User: How can a binder grip a mostly helical surface where a phenylalanine and a valine sit among charged and polar side chains? The target is a bacterial HTH arsR-type domain-containing protein, and the binder is an 85-residue minibinder.

Target sequence: MQQHATDTRLSADQASSLLKALADPTRQRILLQLGKGERCVCDLTSDLDLAQSKLSFHLRVLKESGLVSDRQSGRWIYYRLEPLMIRDLETWLSDLRRHCSTAAAPCCD

Starting binder: GLSMEQMNSEFAELYDDVKDSSPEDQAIAFEIFTEFFAQQGYTSEADVAEFAEGLSEDQKALFLEVLRENGFEGELYDLFIKYLQ

Computed backbone of the complex, before any changes:
């Protein structure tokens, strides 16, 4: 996936979805593992010591947010972090930071 | 394959993660669990009855509420609704 536009802005709904997906300690642990590279579900279960349905639930939430994608190869399912979605979130955060030091106009009261 | 005791433990861990989550996340979680339950070979009325006996009242109440509110279709869902009451 190399044709994603470099300056694509997240909509309010997309940003909310990404932030909700990130706001969970279990999902943060999963994302840190996937930050090291693609993982099969079996390795994630073992490395994170999670109940299988619990892992599947969190992977579903991450996939629906766009932060991860999966692929099936034979009987194995592999998950990877989506770097372009991470960059879009970085851009969204950078927009918040860009003008935060701007002084307020004088109050007109 | 997981034993029924292990299935109760699987549900308990999932429940603890989602009991304070949004209704939408609870629905996703319990749909995933129901699919997992069937994948482990548990599809009979006796299986569902045994599973339900191993759950706490709070666990049963939430599962039942989510199933009733989301209109899941299928024999296994009907059996869960019957035995979680």
């Amino acid at each position: 996936m190399q044709q994603h536009a470099t300056d694509t802005r997240l909509s309010a709904d997309q940003a909310s979805s990404l932030l909700k997906a990130l706001a969970d300690p279990t999902r943060q642990r999963i994302l840190l593992q996937l930050g090291k590279g693609e993982r099969c579900v079996c390795d994630l279960t073992s490395d994170l010591d999670l109940a299988q349905s619990k892992l599947s639930f969190h992977l579903r939430v991450l996939k629906e947010s766009g932060l991860v994608s999966d692929r099936q190869s034979g009987r194995w399912i592999y998950y990877r972090l989506e770097p372009l979605m991470i960059r879009d979130l970085e851009t969204w955060l950078s927009d918040l930071r860009r003008h935060c030091s701007t002084a307020a106009a004088p109050c007109c009261d | 394959g997981l034993s029924m005791e292990q299935m109760n433990s699987e549900f308990a861990e999932l429940y603890d993660d989602v009991k304070d989550s949004s209704p939408e996340d609870q629905a996703i979680a319990f749909e995933i669990f129901t699919e997992f339950f069937a994948q482990q070979g548990y599809t009979s009325e006796a299986d569902v009855a045994e599973f339900a006996e191993g759950l706490s009242e709070d666990q049963k109440a939430l599962f039942l509420e989510v199933l009733r509110e989301n209109g899941f279709e299928g024999e296994l869902y009907d059996l869960f609704i019957k035995y979680l009451q």

Model: It has to cover nonpolar surface while giving polar partners to the groups it shields from water. The binder's first two helices face a stretch of the target that includes Gln52, Ser53, Lys54, Phe57, His58 and Arg60. All structures and outcomes here are computed, and none is measured in an assay.

User: The first step mutates binder aspartate 17 to isoleucine. The aspartate forms a salt bridge with target Lys54 and a hydrogen bond with His58. What happens?

Model: Predicted affinity decreases sharply, and the binder has no reliable placement on the target. Isoleucine can make neither polar interaction, which probably accounts for the loss.

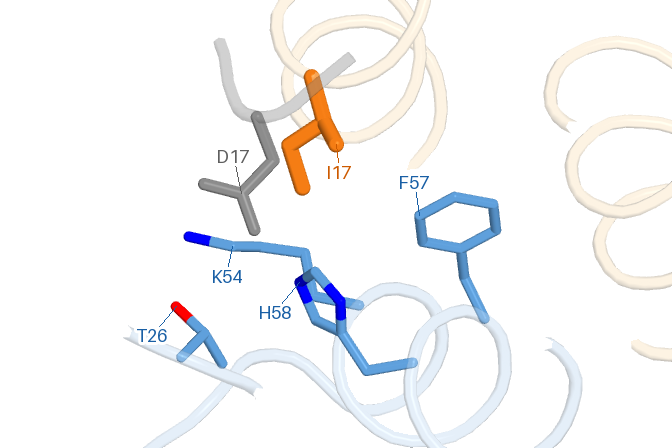
Aspartate 17 to isoleucine near target Lys54 and His58, with the old side chain gray, the new one orange and target residues blue. In every panel, a dashed line is a polar contact in that particular model; the text counts only contacts that most of the models share.

User: What about binder valine 18 to aspartate? The valine rests against target Phe57.

Model: This is a much poorer predicted binder, with no trustworthy pose. A carboxylate beside that ring would likely give up water without gaining a partner.

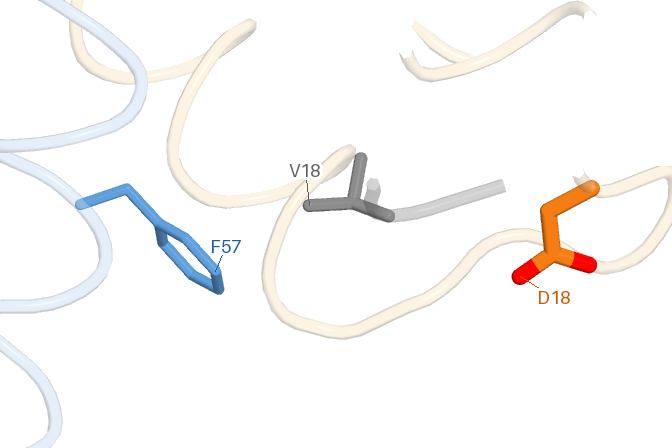
Valine 18 to aspartate beside target Phe57, overlaid on the earlier pose.

User: Suppose the binder takes valine 18 to leucine, isoleucine 28 to methionine and alanine 29 to tryptophan. All three original residues touch target Phe57, and Ile28 also meets Arg60.

Model: Together they are predicted to weaken binding greatly, leaving the docking uncertain. Crowding around Phe57 is plausible, but no single mutation can be blamed.

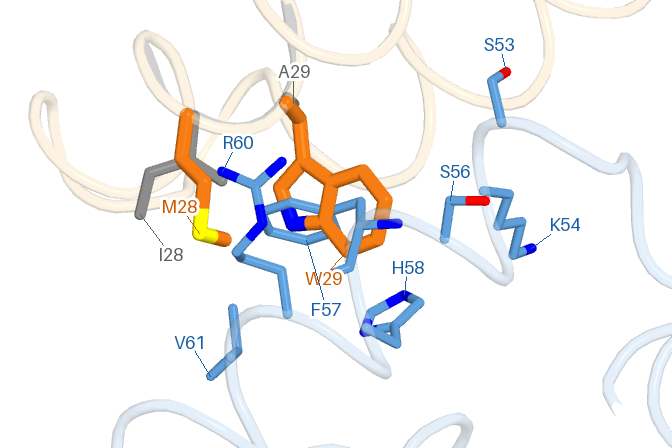
Alanine 29 to tryptophan and isoleucine 28 to methionine near target Phe57 and Arg60, overlaid on the earlier pose.

User: Next come binder glutamate 10 to serine, aspartate 17 to isoleucine and phenylalanine 33 to glutamate. Glu10 hydrogen bonds to target Ser53 and the backbone of Gln52 and Ser53, Asp17 pairs with Lys54 and His58, and Phe33 only grazes Ser53.

Model: Predicted affinity decreases steeply, and no dependable complex emerges. Ile17 does comparable damage alone, so this says little about the other two.

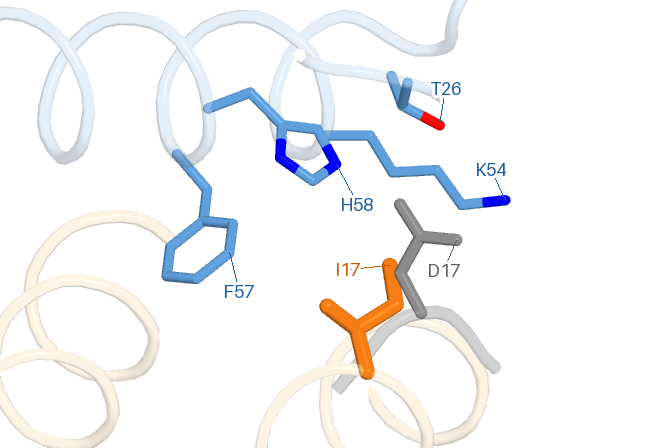
Aspartate 17 to isoleucine near target Lys54, Phe57 and His58.

User: How does binder phenylalanine 36 to tryptophan fare? The phenylalanine lies against target Gln52.

Model: It is predicted to diminish binding. Tryptophan hydrogen bonds to Gln52 but loses the packing against it, so the new bond apparently does not make up for the poorer fit.

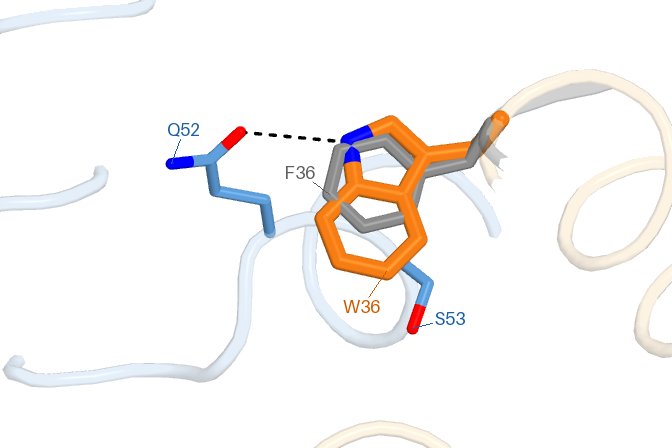
Phenylalanine 36 to tryptophan beside target Gln52 and Ser53.

User: And binder glutamate 13 to methionine, alanine 29 to valine and phenylalanine 36 to tyrosine? The original residues contact target Ala51, Phe57 and Gln52, respectively.

Model: The result is a far poorer predicted binder whose position is unresolved. Added bulk at 29 or 36 may be responsible, though the effects cannot be separated.

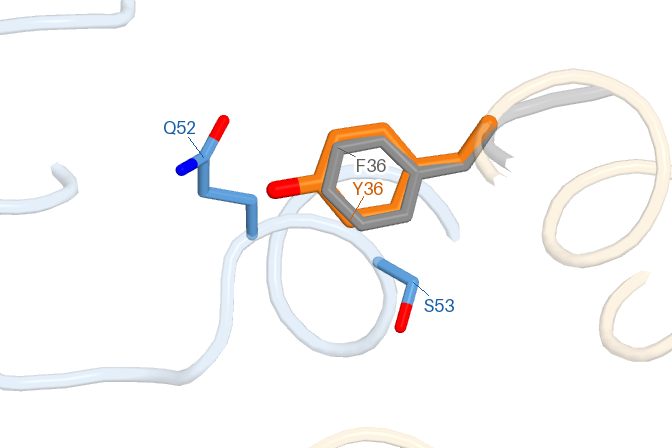
Phenylalanine 36 to tyrosine near target Gln52 and Ser53, overlaid on the earlier pose.

User: What if binder aspartate 17 to tryptophan puts a large ring in place of the acid that engages target Lys54 and His58?

Model: That is predicted to weaken binding severely, with no credible pose. Like isoleucine, tryptophan lacks the negative charge that Lys54 seems to need.

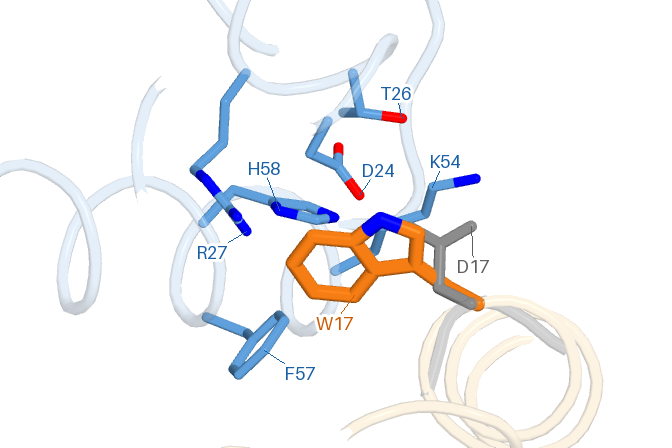
Aspartate 17 to tryptophan near target Lys54 and His58, overlaid on the earlier pose.

User: Consider binder isoleucine 28 to methionine alone. The isoleucine sits against target Phe57 and Arg60.

Model: Predicted affinity increases, and this becomes the best design so far. Methionine touches the same two residues, so the contacts do not explain the gain. Its flexible, unbranched chain may simply fit more comfortably.

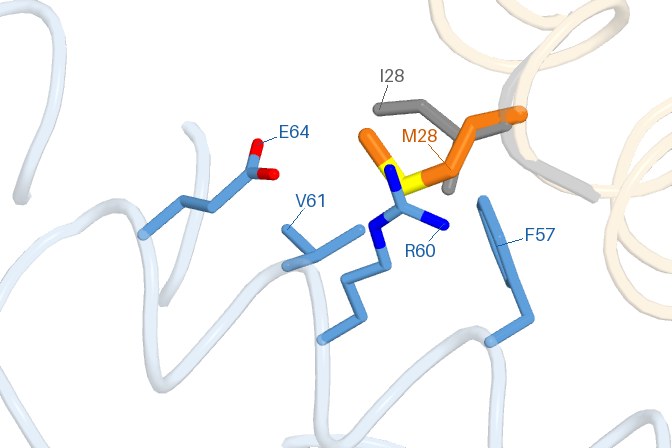
Isoleucine 28 to methionine beside target Phe57 and Arg60.

User: With Met28 kept, the binder takes leucine 14 to alanine, aspartate 25 to valine and alanine 29 to leucine. Each original residue touches target Phe57. What follows?

Model: The combination is predicted to diminish binding greatly, and the model cannot settle on a placement. Removing bulk at 14 while adding it at 29 could spoil the fit around the ring.

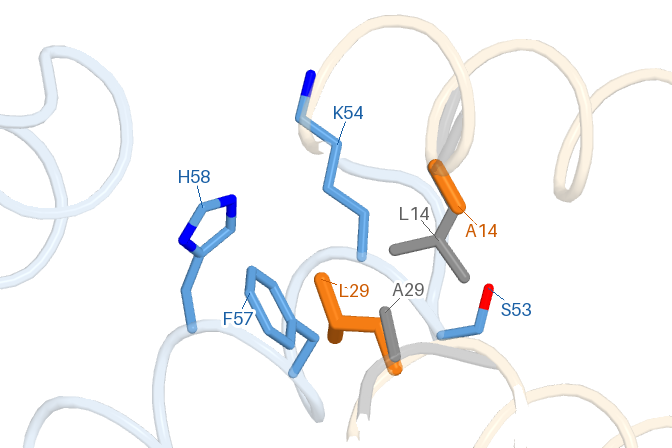
Alanine 29 to leucine and leucine 14 to alanine near target Phe57, overlaid on the earlier pose.

User: How about binder glutamate 10 to glutamine, aspartate 17 to glutamate and phenylalanine 36 to valine? Glu10 bonds to target Gln52 and Ser53, Asp17 to Lys54 and His58, and Phe36 leans on Gln52.

Model: This is a much poorer predicted binder. Gln10 keeps its bonds to Ser53 but loses Gln52, which Val36 still touches. Glu17 retains both partners while approaching the like charge of target Asp24. Binder Glu13 also leaves target Ala51, and binder Ile32 leaves Ser53. A looser hold around Gln52 is one possible cause.

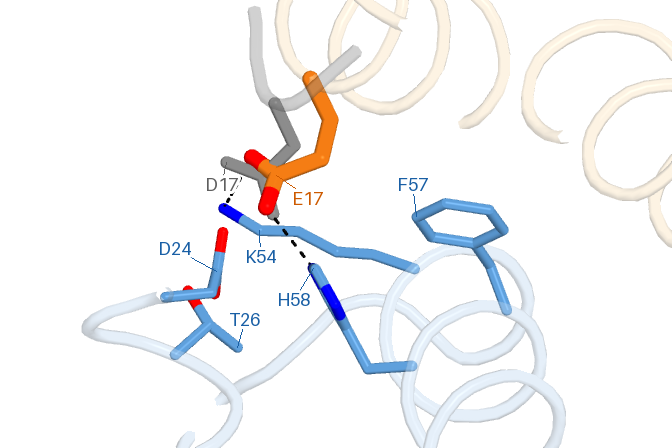
Aspartate 17 to glutamate near target Asp24, Lys54 and His58.

User: What does binder glutamate 31 to proline do? That glutamate has no lasting contact with the target.

Model: Predicted affinity is essentially unchanged, and the mutation is not kept. Proline makes no steady contact either, and binder Ile32 slips off target Ser53. Proline often disrupts helices, and the contacts do not explain why it is tolerated here.

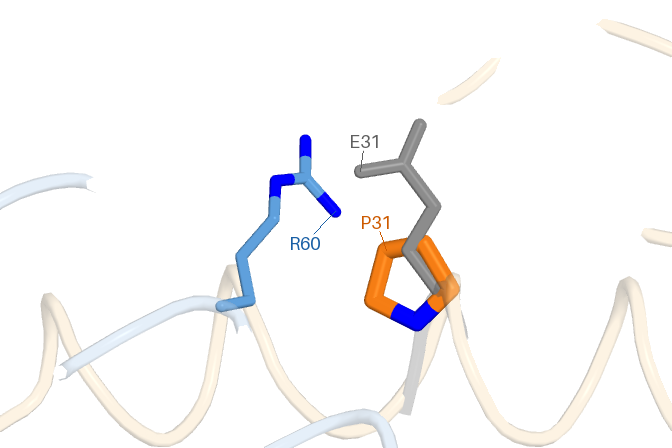
Glutamate 31 to proline near target Arg60.

User: Now take binder glutamate 13 to isoleucine, aspartate 17 to glutamate and isoleucine 32 to threonine. Glu13 touches target Ala51, Asp17 pairs with Lys54 and His58, and Ile32 contacts Ser53, Ser56, Phe57 and Arg60.

Model: These are predicted to strengthen binding, and all three join the best design so far. Ile13 packs against target Ala51 and Lys54. Glu17 keeps its polar partners and reaches Phe57, despite nearby Asp24. Thr32 touches Ser56 and hydrogen bonds to Arg60. Binder Glu10 and Leu14 gain contact with Ser53, while Met28 leaves Phe57. More cover for the lysine and a polar partner for the arginine may both help, but no mutation earns the credit alone.

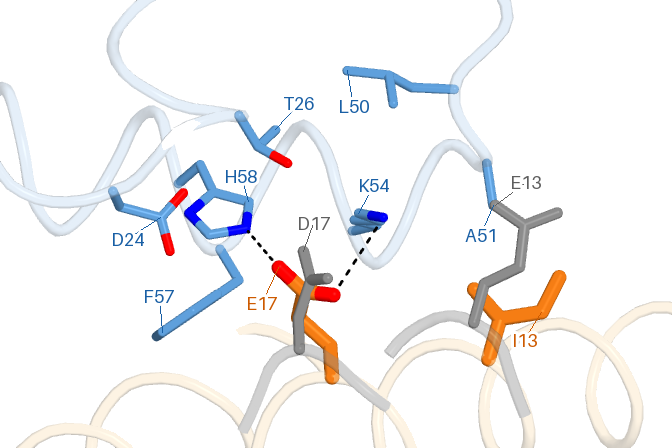
Aspartate 17 to glutamate and glutamate 13 to isoleucine near target Ala51, Lys54 and His58.

User: From that design, what about binder alanine 29 to phenylalanine? The alanine faces target Phe57.

Model: Predicted affinity decreases drastically, with no convincing pose. There is probably room for little more than a methyl group, which fits the losses in the combinations carrying tryptophan, valine or leucine here.

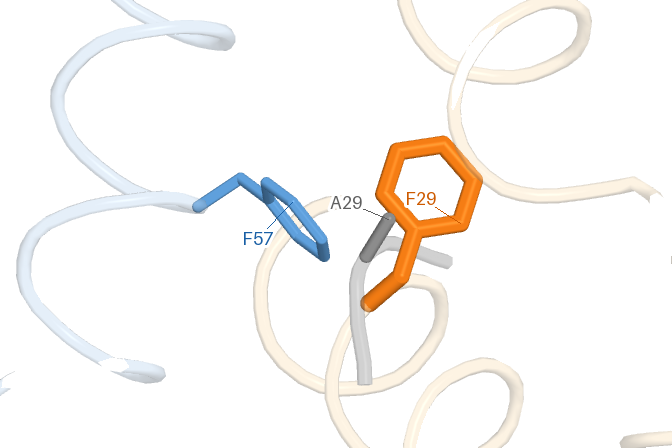
Alanine 29 to phenylalanine beside target Phe57.

User: And binder methionine 28 to leucine? The methionine now lies against target Arg60, Val61 and Glu64.

Model: It is about an equally good predicted binder, and Met28 stays. Leucine covers the same three residues, suggesting that either nonpolar chain suits this patch.

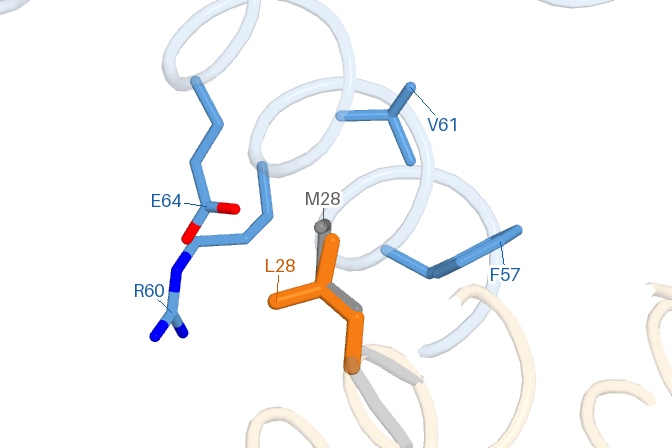
Methionine 28 to leucine near target Arg60, Val61 and Glu64.

User: Suppose the binder takes isoleucine 13 to leucine, methionine 28 to glycine and alanine 29 to phenylalanine. Ile13 meets target Ala51 and Lys54, Met28 covers Arg60, Val61 and Glu64, and Ala29 touches Phe57.

Model: The set is predicted to weaken binding greatly, and its pose is unreliable. Phe29 alone causes such a loss, masking whatever the other two do.

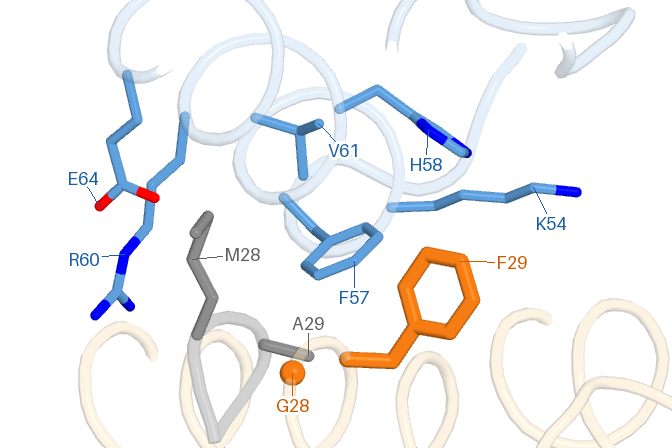
Methionine 28 to glycine and alanine 29 to phenylalanine near target Phe57, Arg60 and Val61.

User: What of binder leucine 14 to lysine, glutamate 17 to aspartate and aspartate 25 to glutamate? All three original residues touch target Phe57. Leu14 also meets Ser53, and Glu17 bonds to Lys54 and His58.

Model: They make a far poorer predicted binder, without a well-defined complex. Aspartate serves at 17 in earlier designs, so burying a charge at 14 is a likelier cause, though it is not tested alone.

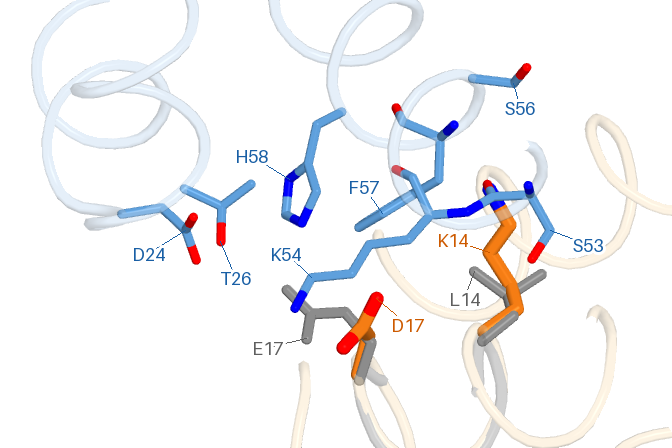
Glutamate 17 to aspartate and leucine 14 to lysine near target Lys54 and Phe57, overlaid on the earlier pose.

User: Another step combines binder leucine 14 to phenylalanine, glutamate 35 to lysine and phenylalanine 36 to isoleucine. Leu14 contacts target Ser53 and Phe57, Glu35 forms a salt bridge with Arg60, and Phe36 touches Gln52 and Ser53.

Model: Predicted affinity decreases markedly, and the docking becomes uncertain. Lys35 could repel Arg60, and either of the other mutations could upset the packing.

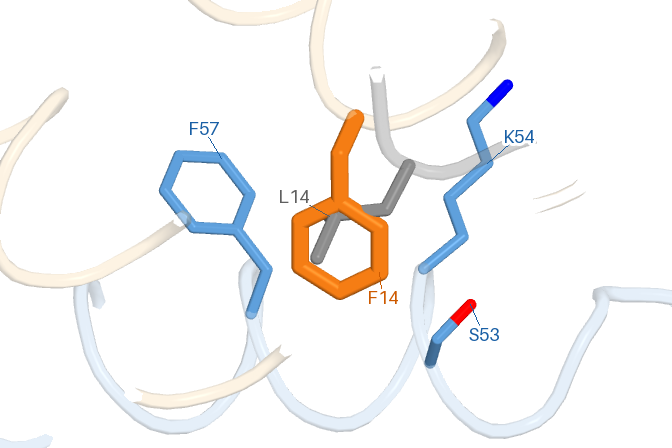
Leucine 14 to phenylalanine near target Ser53 and Phe57.

User: What about binder glutamate 17 to lysine? The glutamate pairs with target Lys54 and His58 but sits near Asp24.

Model: The charge reversal is predicted to diminish binding severely, leaving no reliable pose. Any attraction to Asp24 is probably outweighed by losing the salt bridge and facing the positive Lys54.

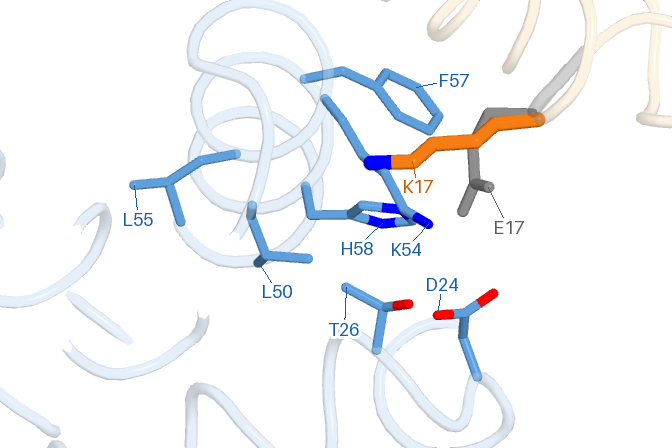
Glutamate 17 to lysine near target Asp24, Lys54 and His58, overlaid on the earlier pose.

User: Which design is best overall, and what does this target want?

Model: The best carries glutamate 13 to isoleucine, aspartate 17 to glutamate, isoleucine 28 to methionine and isoleucine 32 to threonine. It is a far better predicted binder than the start, with a confidently modelled interface.

Final binder: GLSMEQMNSEFAILYDEVKDSSPEDQAMAFETFTEFFAQQGYTSEADVAEFAEGLSEDQKALFLEVLRENGFEGELYDLFIKYLQ

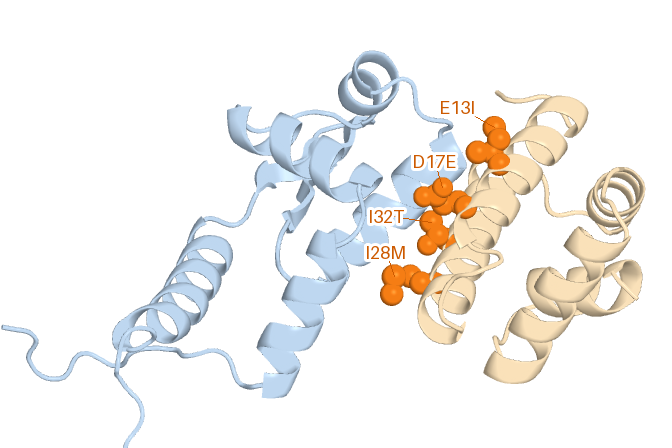
The final complex, with the target pale blue, the binder pale orange and the side chains that differ from the start as orange spheres.

The predictions favor an acid at binder position 17, facing target Lys54 and His58. Around target Phe57 they favor nonpolar binder residues of fitting size: leucine at 14, valine at 18 and alanine at 29. Methionine or leucine suits binder position 28, against target Arg60, Val61 and Glu64, and phenylalanine is preferred over tryptophan at 36, beside target Gln52.

Other features have support only from combinations or modelled contacts. Binder Glu10 hydrogen bonds to target Gln52 and Ser53, and binder Ile13 covers Ala51 and Lys54. Target Arg60 gets a hydrogen bond from binder Thr32 and, in the final model, salt bridges from Glu31 and Glu35.

The predictions argue most clearly against a nonpolar or positive side chain at binder position 17, an acid at 18 and extra bulk at 29.